Biochemist: Which surface of the target does the binder cover?

Structural biologist: A largely helical, hydrophobic face with charged residues at its rim, on a PIN domain nuclease from Candidatus Roizmanbacteria. All structures and binding outcomes here come from a prediction model, not from measurement.

Biochemist: The target is MINILLDTSAFIWTISNPDRLSKKAKEVYLDEDNACFLSVVSTWEMIVKFNFGKLPLPEQPEKIITSQVAQHSIQIISLEMNDILQLSKLHNIKSHKDPFDRMLACQSLARKMPILTPDPWIKAYEVKTIW

The starting binder, a 78-residue minibinder, is MSSKKENRNLKLTSIKVEPSEDGESFYFIPTFEGDGKRRTFELDFDEFEEVVEEYVEKRLSDSELEELIEEKLEKRRQ

Co-folded model of the target and the binder:
């Protein structure tokens, strides 16, 4: 049994384009013994980028999040002070500074949860990843 | 006043996190409370990273963190 933190792209792909998930990511995501979590950081990323025109989605992100969380037993986790303070220990990667990825990595480290993601830059934060 | 003129019981009570409107970054809004006082600050991502690193590594008190934030923001105005 694994508690798995979805990155934003992985969450969107489970809905819009499941073929972009690797075979392993799909198996882990569909395993009923595993628990999947969506960070409030990812919900902010979807909403803000959609409203700013940077992230095309087939409908309002709020509706997508609500329906998929309910349908797939995904649990939303809040950003707590201990998650935020993890920034003090986060490895600084000069070539990659996506603030959403950094906050997600902080949450992964603070909660000891691997991230379901193919992104090699997230690995560089010394987090555990599954893909 | 002594090095303890910060004899205030300021506590870091919350850190609000807000994404920027363009989705490129975050702002961090720590709030300190104590002795009938409430102080709130706004830091960009880089500023916050620097102060929180020092806060945790040097085990600063919450009052010392508040002072560090004030110093950083004062330098920003210069």
């Amino acid at each position: 049994m694994i508690n798995i933190l979805l990155d934003t792209s992985a969450f969107i792909w489970t809905i819009s384009n499941p073929d972009r998930l690797s075979k392993k990511a799909k198996e882990v995501y569909l395993d009923e013994d595993n628990a999947c979590f969506l960070s409030v950081v990812s919900t902010w990323e979807m909403i803000v980028k959609f409203n700013f025109g940077k992230l095309p989605l087939p409908e309002q992100p709020e509706k997508i999040i609500t329906s998929q969380v309910a349908q797939h037993s995904i649990q939303i986790i809040s950003l707590e002070m201990n998650d935020i303070l993890q920034l003090s220990k986060l490895h600084n990667i000069k070539s990659h500074k996506d603030p959403f990825d950094r906050m997600l990595a902080c949450q992964s480290l603070a909660r000891k949860m691997p991230i379901l993601t193919p992104d090699p830059w997230i690995k560089a934060y010394e987090v555990k990843t599954i893909w | 006043m002594s090095s303890k003129k910060e004899n205030r019981n300021l506590k870091l009570t919350s850190i609000k996190v807000e994404p920027s409107e363009d989705g490129e970054s975050f702002y961090f809004i720590p709030t300190f409370e104590g002795d009938g006082k409430r102080r709130t600050f706004e830091l960009d991502f880089d500023e916050f990273e620097e102060v929180v690193e020092e806060y945790v590594e040097k085990r600063l008190s919450d009052s010392e963190l508040e002072e560090l934030i004030e110093e950083k923001l004062e330098k920003r105005r210069q």

If P19→F + F26→M + E53→Q were made, would you predict a stronger or weaker binder?

Structural biologist: Weaker. In strand 1, F19 trades proline's contact with the target's V48 for P99. In strand 2, M26 keeps target P99 and M103 but loses W44 and F100, which may cost favorable aromatic packing. Q53, in helix 1, settles against target S88.

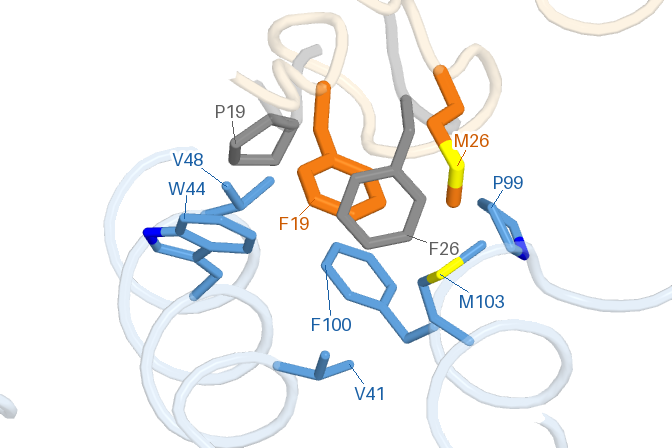
F26→M and P19→F near target W44, V48, P99, F100 and M103, with old side chains gray, new ones orange and target residues blue. Throughout, dashed lines are the polar contacts of just the one model drawn; some don't hold up in repeat predictions, and the text doesn't count them.

Biochemist: Assume E24→Q + F48→Y + E53→S were introduced. Is binding predicted to drop?

Structural biologist: Yes, sharply, and the model cannot place the binder reliably. Q24 removes the loop charge that pairs with target K54, and Y48 adds a hydroxyl where helix 1 meets target I84 and L87. Either could hurt.

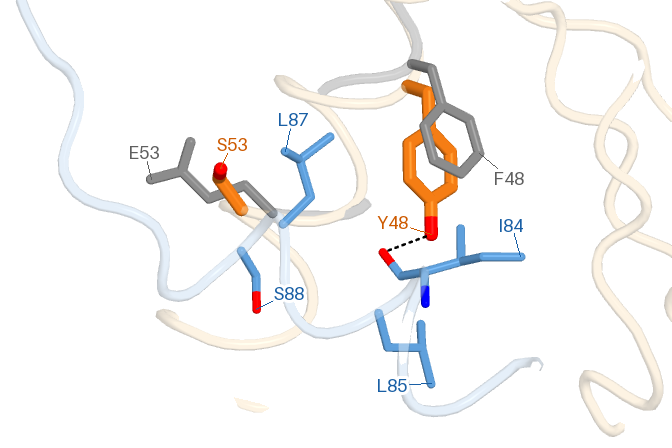
F48→Y and E53→S near target I84, L85, L87 and S88.

Biochemist: Tell me what E18→R + E53→R does to predicted affinity.

Structural biologist: Raises it greatly, making this the parent sequence. E53 only grazes target S88, whereas R53 lies against it and hydrogen-bonds to the backbone of S88 and L90. Arginine's reach and hydrogen-bond donors plausibly suit this helix end. Position 18 has no stable contact either way, though R18 may contribute.

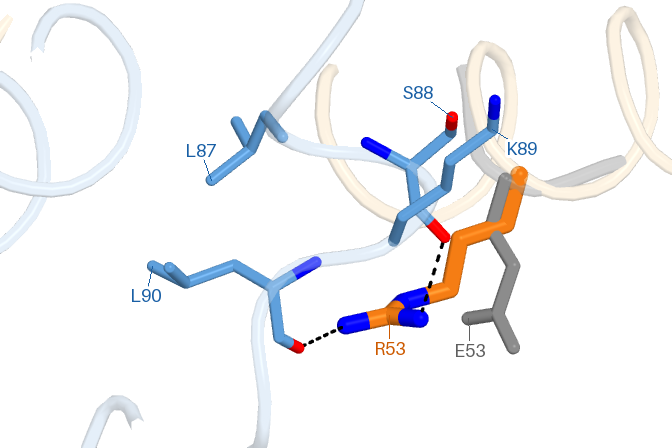
E53→R near target L87, S88, K89 and L90.

Biochemist: How would L12→E + V17→A + D22→E change modelled engagement with the target?

Structural biologist: It weakens predicted engagement greatly. In strand 1, charged E12 gives up leucine's hydrophobic contact with target M81, and A17 retains target W44 but loses L79 and I84. E22, like aspartate, rests on target F52. The costs cannot be separated here.

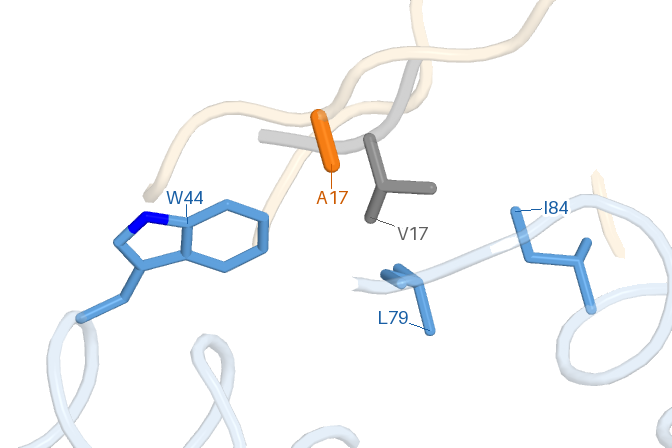
V17→A near target W44, L79 and I84.

Biochemist: Is S14→H + F26→I + V56→L tolerated without loss of predicted affinity?

Structural biologist: No, predicted affinity falls steeply. I26 holds target P99 and F100 but loses W44 and M103, suggesting that a branched chain covers less than the ring. H14 still only brushes target M81. L56 adds target L85, while binder V52 leaves S88.

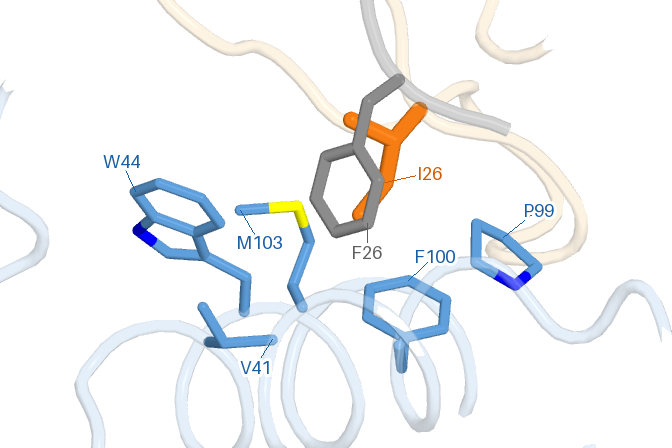
F26→I near target W44, P99, F100 and M103.

Biochemist: With F26→Y + F48→M + R53→M, would you predict a stronger or weaker binder?

Structural biologist: Much weaker. Y26 keeps the ring's partners, but M48 hardly reaches target I84 and L87. M53 touches target S88 and H91, yet cannot donate arginine's hydrogen bonds. Binder F45 also loses target P99 and M103, so helix 1 seems less well seated.

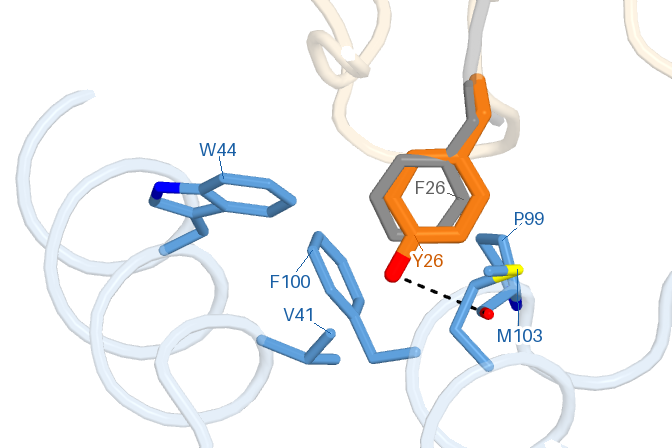
F26→Y near target W44, P99, F100 and M103.

Biochemist: Assume F48→E + R53→K. Is binding predicted to drop?

Structural biologist: Yes, by a lot. E48 brings a charge against target I84 and loses L87. K53 stays positive and touches target S88, but the backbone hydrogen bonds disappear, so charge alone apparently doesn't reproduce arginine's grip.

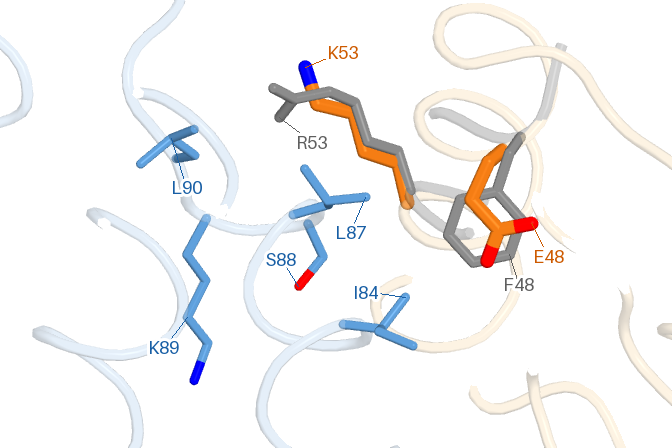
R53→K and F48→E near target I84, L87, S88 and L90.

Biochemist: Tell me what F28→W + R53→E does to predicted affinity.

Structural biologist: Lowers it greatly. In strand 2, W28 adds target L79 and L87 to I84 and M103, but perhaps crowds its neighbors: binder V17 loses I84 and F45 loses L87. E53 cannot donate to backbone carbonyls and makes no lasting contact.

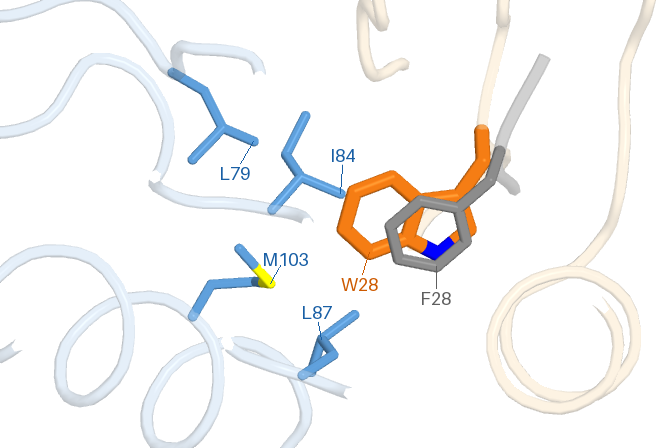
F28→W near target L79, I84, L87 and M103.

Biochemist: How would L12→M + V17→I + G23→D change engagement?

Structural biologist: It severely weakens predicted engagement, leaving no trustworthy placement. The strand edits stay hydrophobic, but D23 puts a charged side chain in a loop that skims target V48, K49 and F100. The turn might need glycine's flexibility.

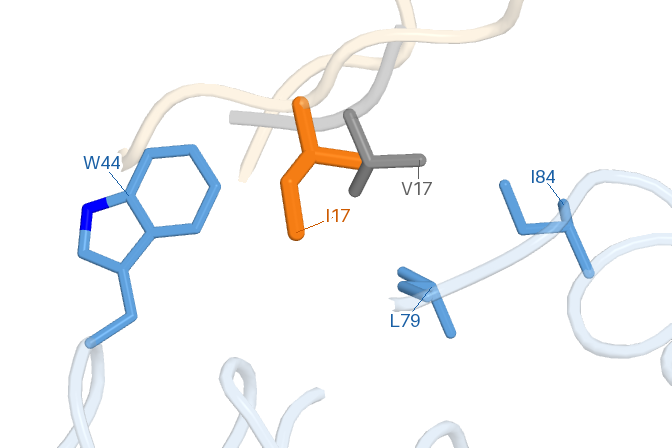
V17→I near target W44, L79 and I84.

Biochemist: Is F48→D + E57→Y tolerated without loss of affinity?

Structural biologist: No, the predicted loss is large. Short, charged D48 abandons target I84 and L87. Y57 gains a hydrogen bond to the target's S88 backbone, and binder D46 pairs with target R102, but these apparently cannot replace hydrophobic packing.

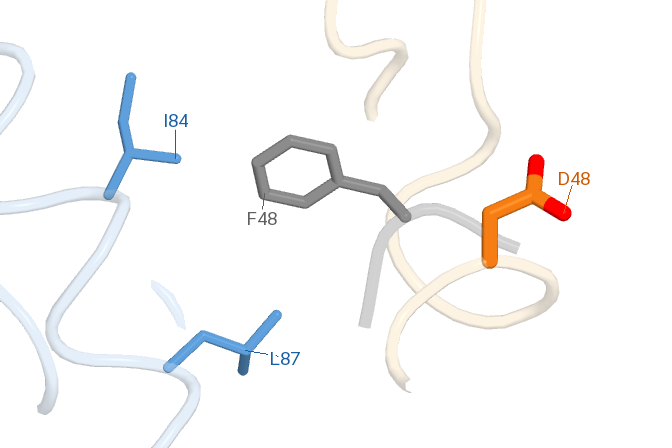
F48→D near target I84 and L87.

Biochemist: If I15→V + R53→L were made, would you predict a stronger or weaker binder?

Structural biologist: Far weaker, with no dependable binding arrangement. Valine shortens a side chain that covers target M81 and I84, and leucine cannot make arginine's hydrogen bonds. Both are plausible causes.

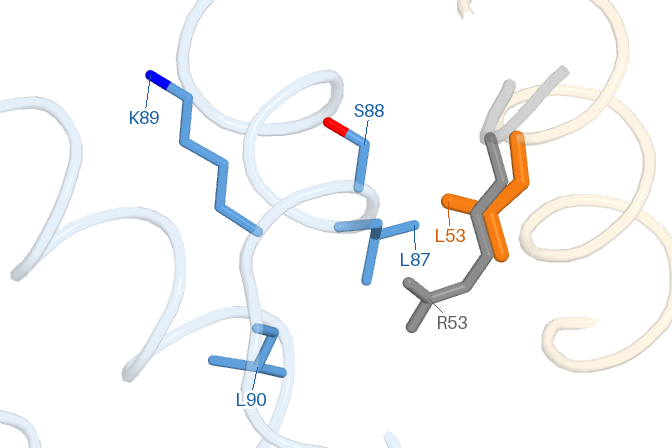
R53→L near target L87, S88, K89 and L90.

Biochemist: Assume S14→D + V17→A + T40→V. Is binding predicted to drop?

Structural biologist: No, it's predicted to rise, and this becomes the parent sequence. A17 only skims target W44, L79 and I84, where valine sits snugly. D14 still grazes target M81, and position 40, in strand 3, stays off the interface. Binder D22 regains a backbone hydrogen bond to target K54, but the contacts don't clearly explain the gain. A17 alone evidently need not cause the earlier drop.

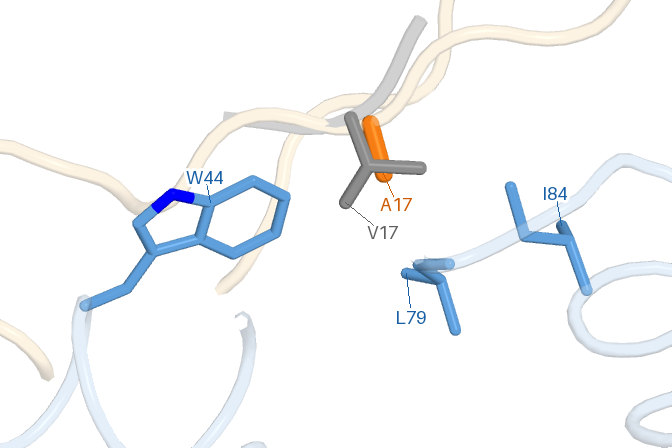
V17→A near target W44, L79 and I84.

Biochemist: Tell me what F28→L + E49→H does to predicted affinity.

Structural biologist: Lowers it sharply. The smaller L28 keeps target I84 but loses M103. In helix 1, H49 hydrogen-bonds to the target's L87 backbone but forfeits the salt bridge to R102. Binder D46 picks up that arginine, seemingly without making up the difference.

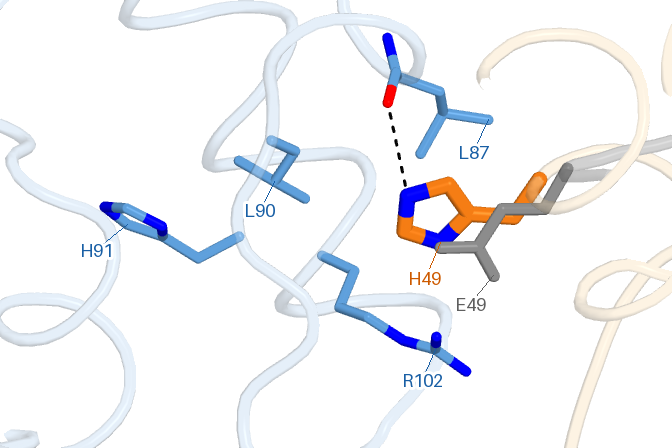
E49→H near target L87, L90, H91 and R102.

Biochemist: How would A17→L + R53→S change engagement?

Structural biologist: It weakens predicted engagement greatly. L17 fills in against target W44, L79, I84 and M103, but binder I15 loses L85 and P19 loses F100, as if the strand shifts. Short S53 just brushes target S88, without the backbone bonds.

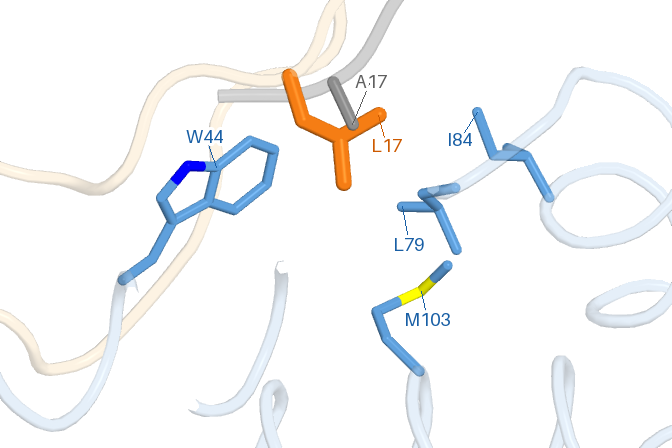
A17→L near target W44, L79, I84 and M103.

Biochemist: Is I15→W + E49→W tolerated without loss of affinity?

Structural biologist: No, predicted affinity plunges, and the binder's position becomes uncertain. Tryptophan may be too bulky for isoleucine's place against target M81, I84 and L85, and W49 cannot form the salt bridge to target R102.

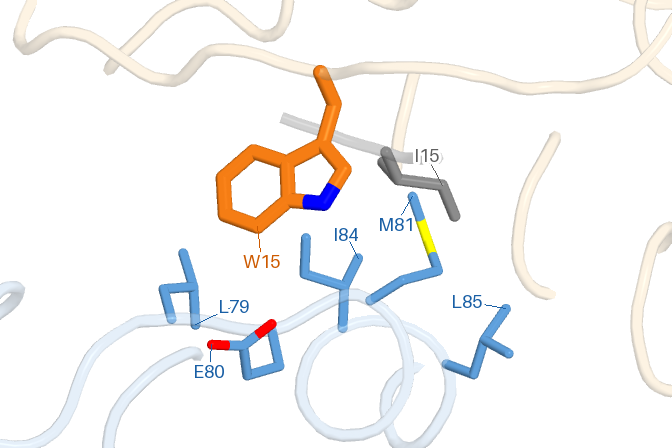
I15→W near target L79, M81, I84 and L85.

Biochemist: With E49→L + V52→P + R53→Q, would you predict a stronger or weaker binder?

Structural biologist: Weaker. L49 keeps target L87 but loses the charge pairing with R102. P52 leaves target S88 and may distort helix 1, while Q53 merely grazes S88 and lacks arginine's backbone bonds.

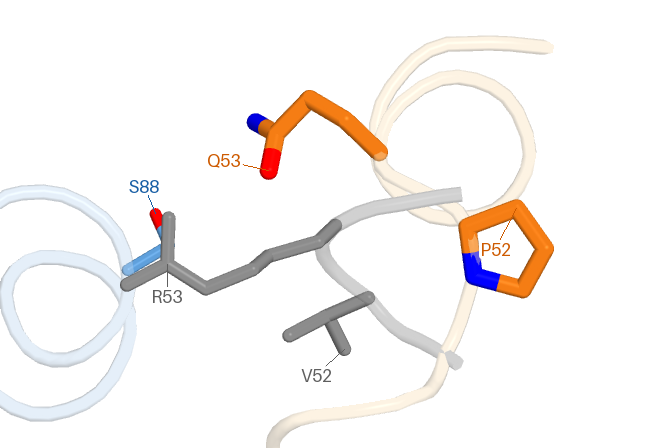
R53→Q and V52→P near target S88, with the old binder laid onto the new pose.

Biochemist: Assume K16→Y + F28→L + Y55→F. Is binding predicted to drop?

Structural biologist: Yes, steeply. L28 again loses target M103, as does binder F45, suggesting that the ring at 28 supports this hydrophobic cluster. Y16 loses lysine's faint contact with target I84, though F55 sits closer to target L85 than tyrosine does.

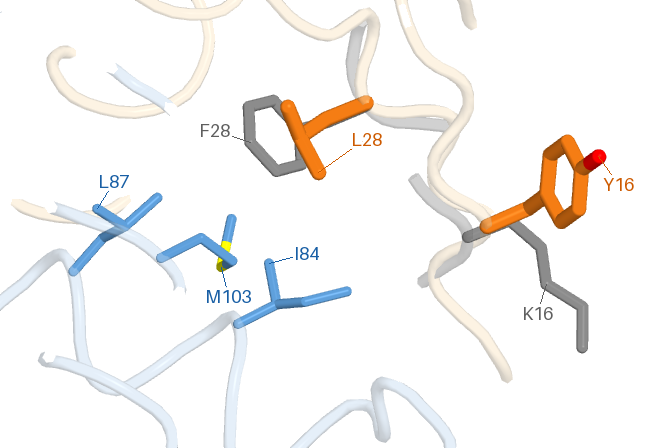
F28→L and K16→Y near target I84, L87 and M103.

Biochemist: Tell me what I15→G + A17→L + R53→Q does to predicted affinity.

Structural biologist: Lowers it greatly. G15 has no side chain to cover target M81, I84 and L85, and may loosen the strand. L17 reaches target W44 and L79, but Q53 again lacks the hydrogen bonds to the target's backbone.

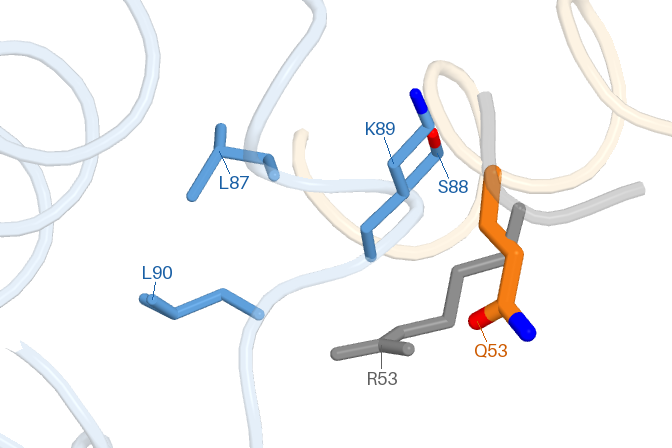
R53→Q near target L87, S88, K89 and L90.

Biochemist: How would L12→M + E21→D change engagement?

Structural biologist: It weakens predicted engagement. M12 keeps target M81 and adds L85, while loop residue 21 skims target V48 and F52 either way. The contacts don't account for the decline.

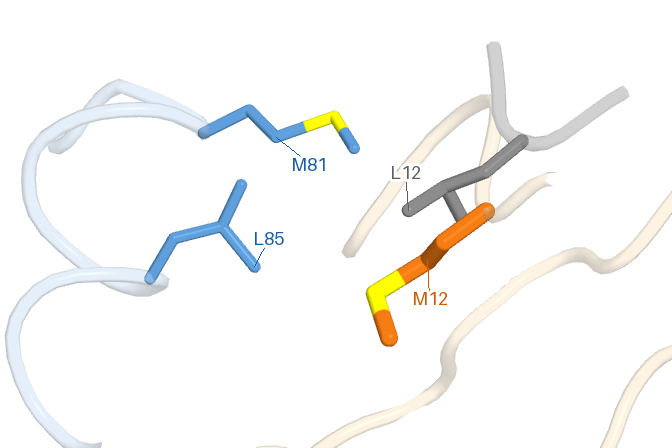
L12→M near target M81 and L85.

Biochemist: Which design comes out best?

Structural biologist: The one carrying S14→D + V17→A + E18→R + T40→V + E53→R, predicted to bind far better than the start, with a confidently modelled interface: MSSKKENRNLKLTDIKARPSEDGESFYFIPTFEGDGKRRVFELDFDEFEEVVREYVEKRLSDSELEELIEEKLEKRRQ

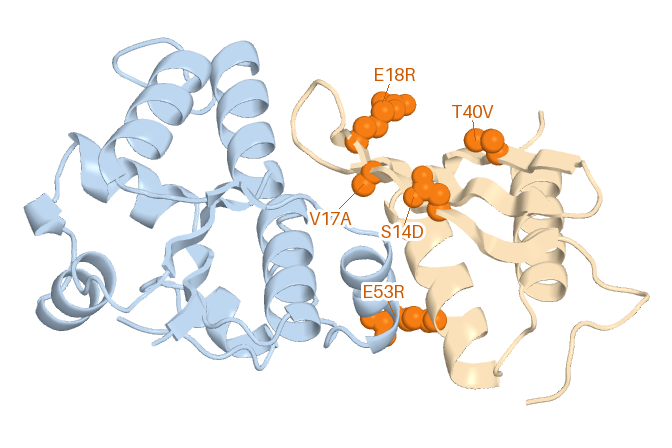
The whole final complex, target pale blue and binder pale orange, with side chains that differ from the start as orange spheres.

Biochemist: What does this target want from a binder?

Structural biologist: The predictions favor a hydrophobic center with polar anchors, though edits always come in groups, so individual roles are inferred. Binder P19 and F26 cover the target's W44 and F100. Phenylalanines at 28, 45 and 48 together cover target I84, L87, P99 and M103, while aliphatic L12 and I15 meet M81. Position 17 can be as small as alanine.

At the rim, the predictions favor acids at binder positions 24 and 49, facing target K54 and R102. They also favor arginine at 53, bonding to the backbone of target S88 and L90 despite the like charge of nearby R102. Every design that replaces it fares worse.

They argue against charges at binder positions 12 and 48, replacing the phenylalanines at 26, 28 and 48, resizing I15 and putting proline at 52. Extra contacts alone do not ensure better predicted binding.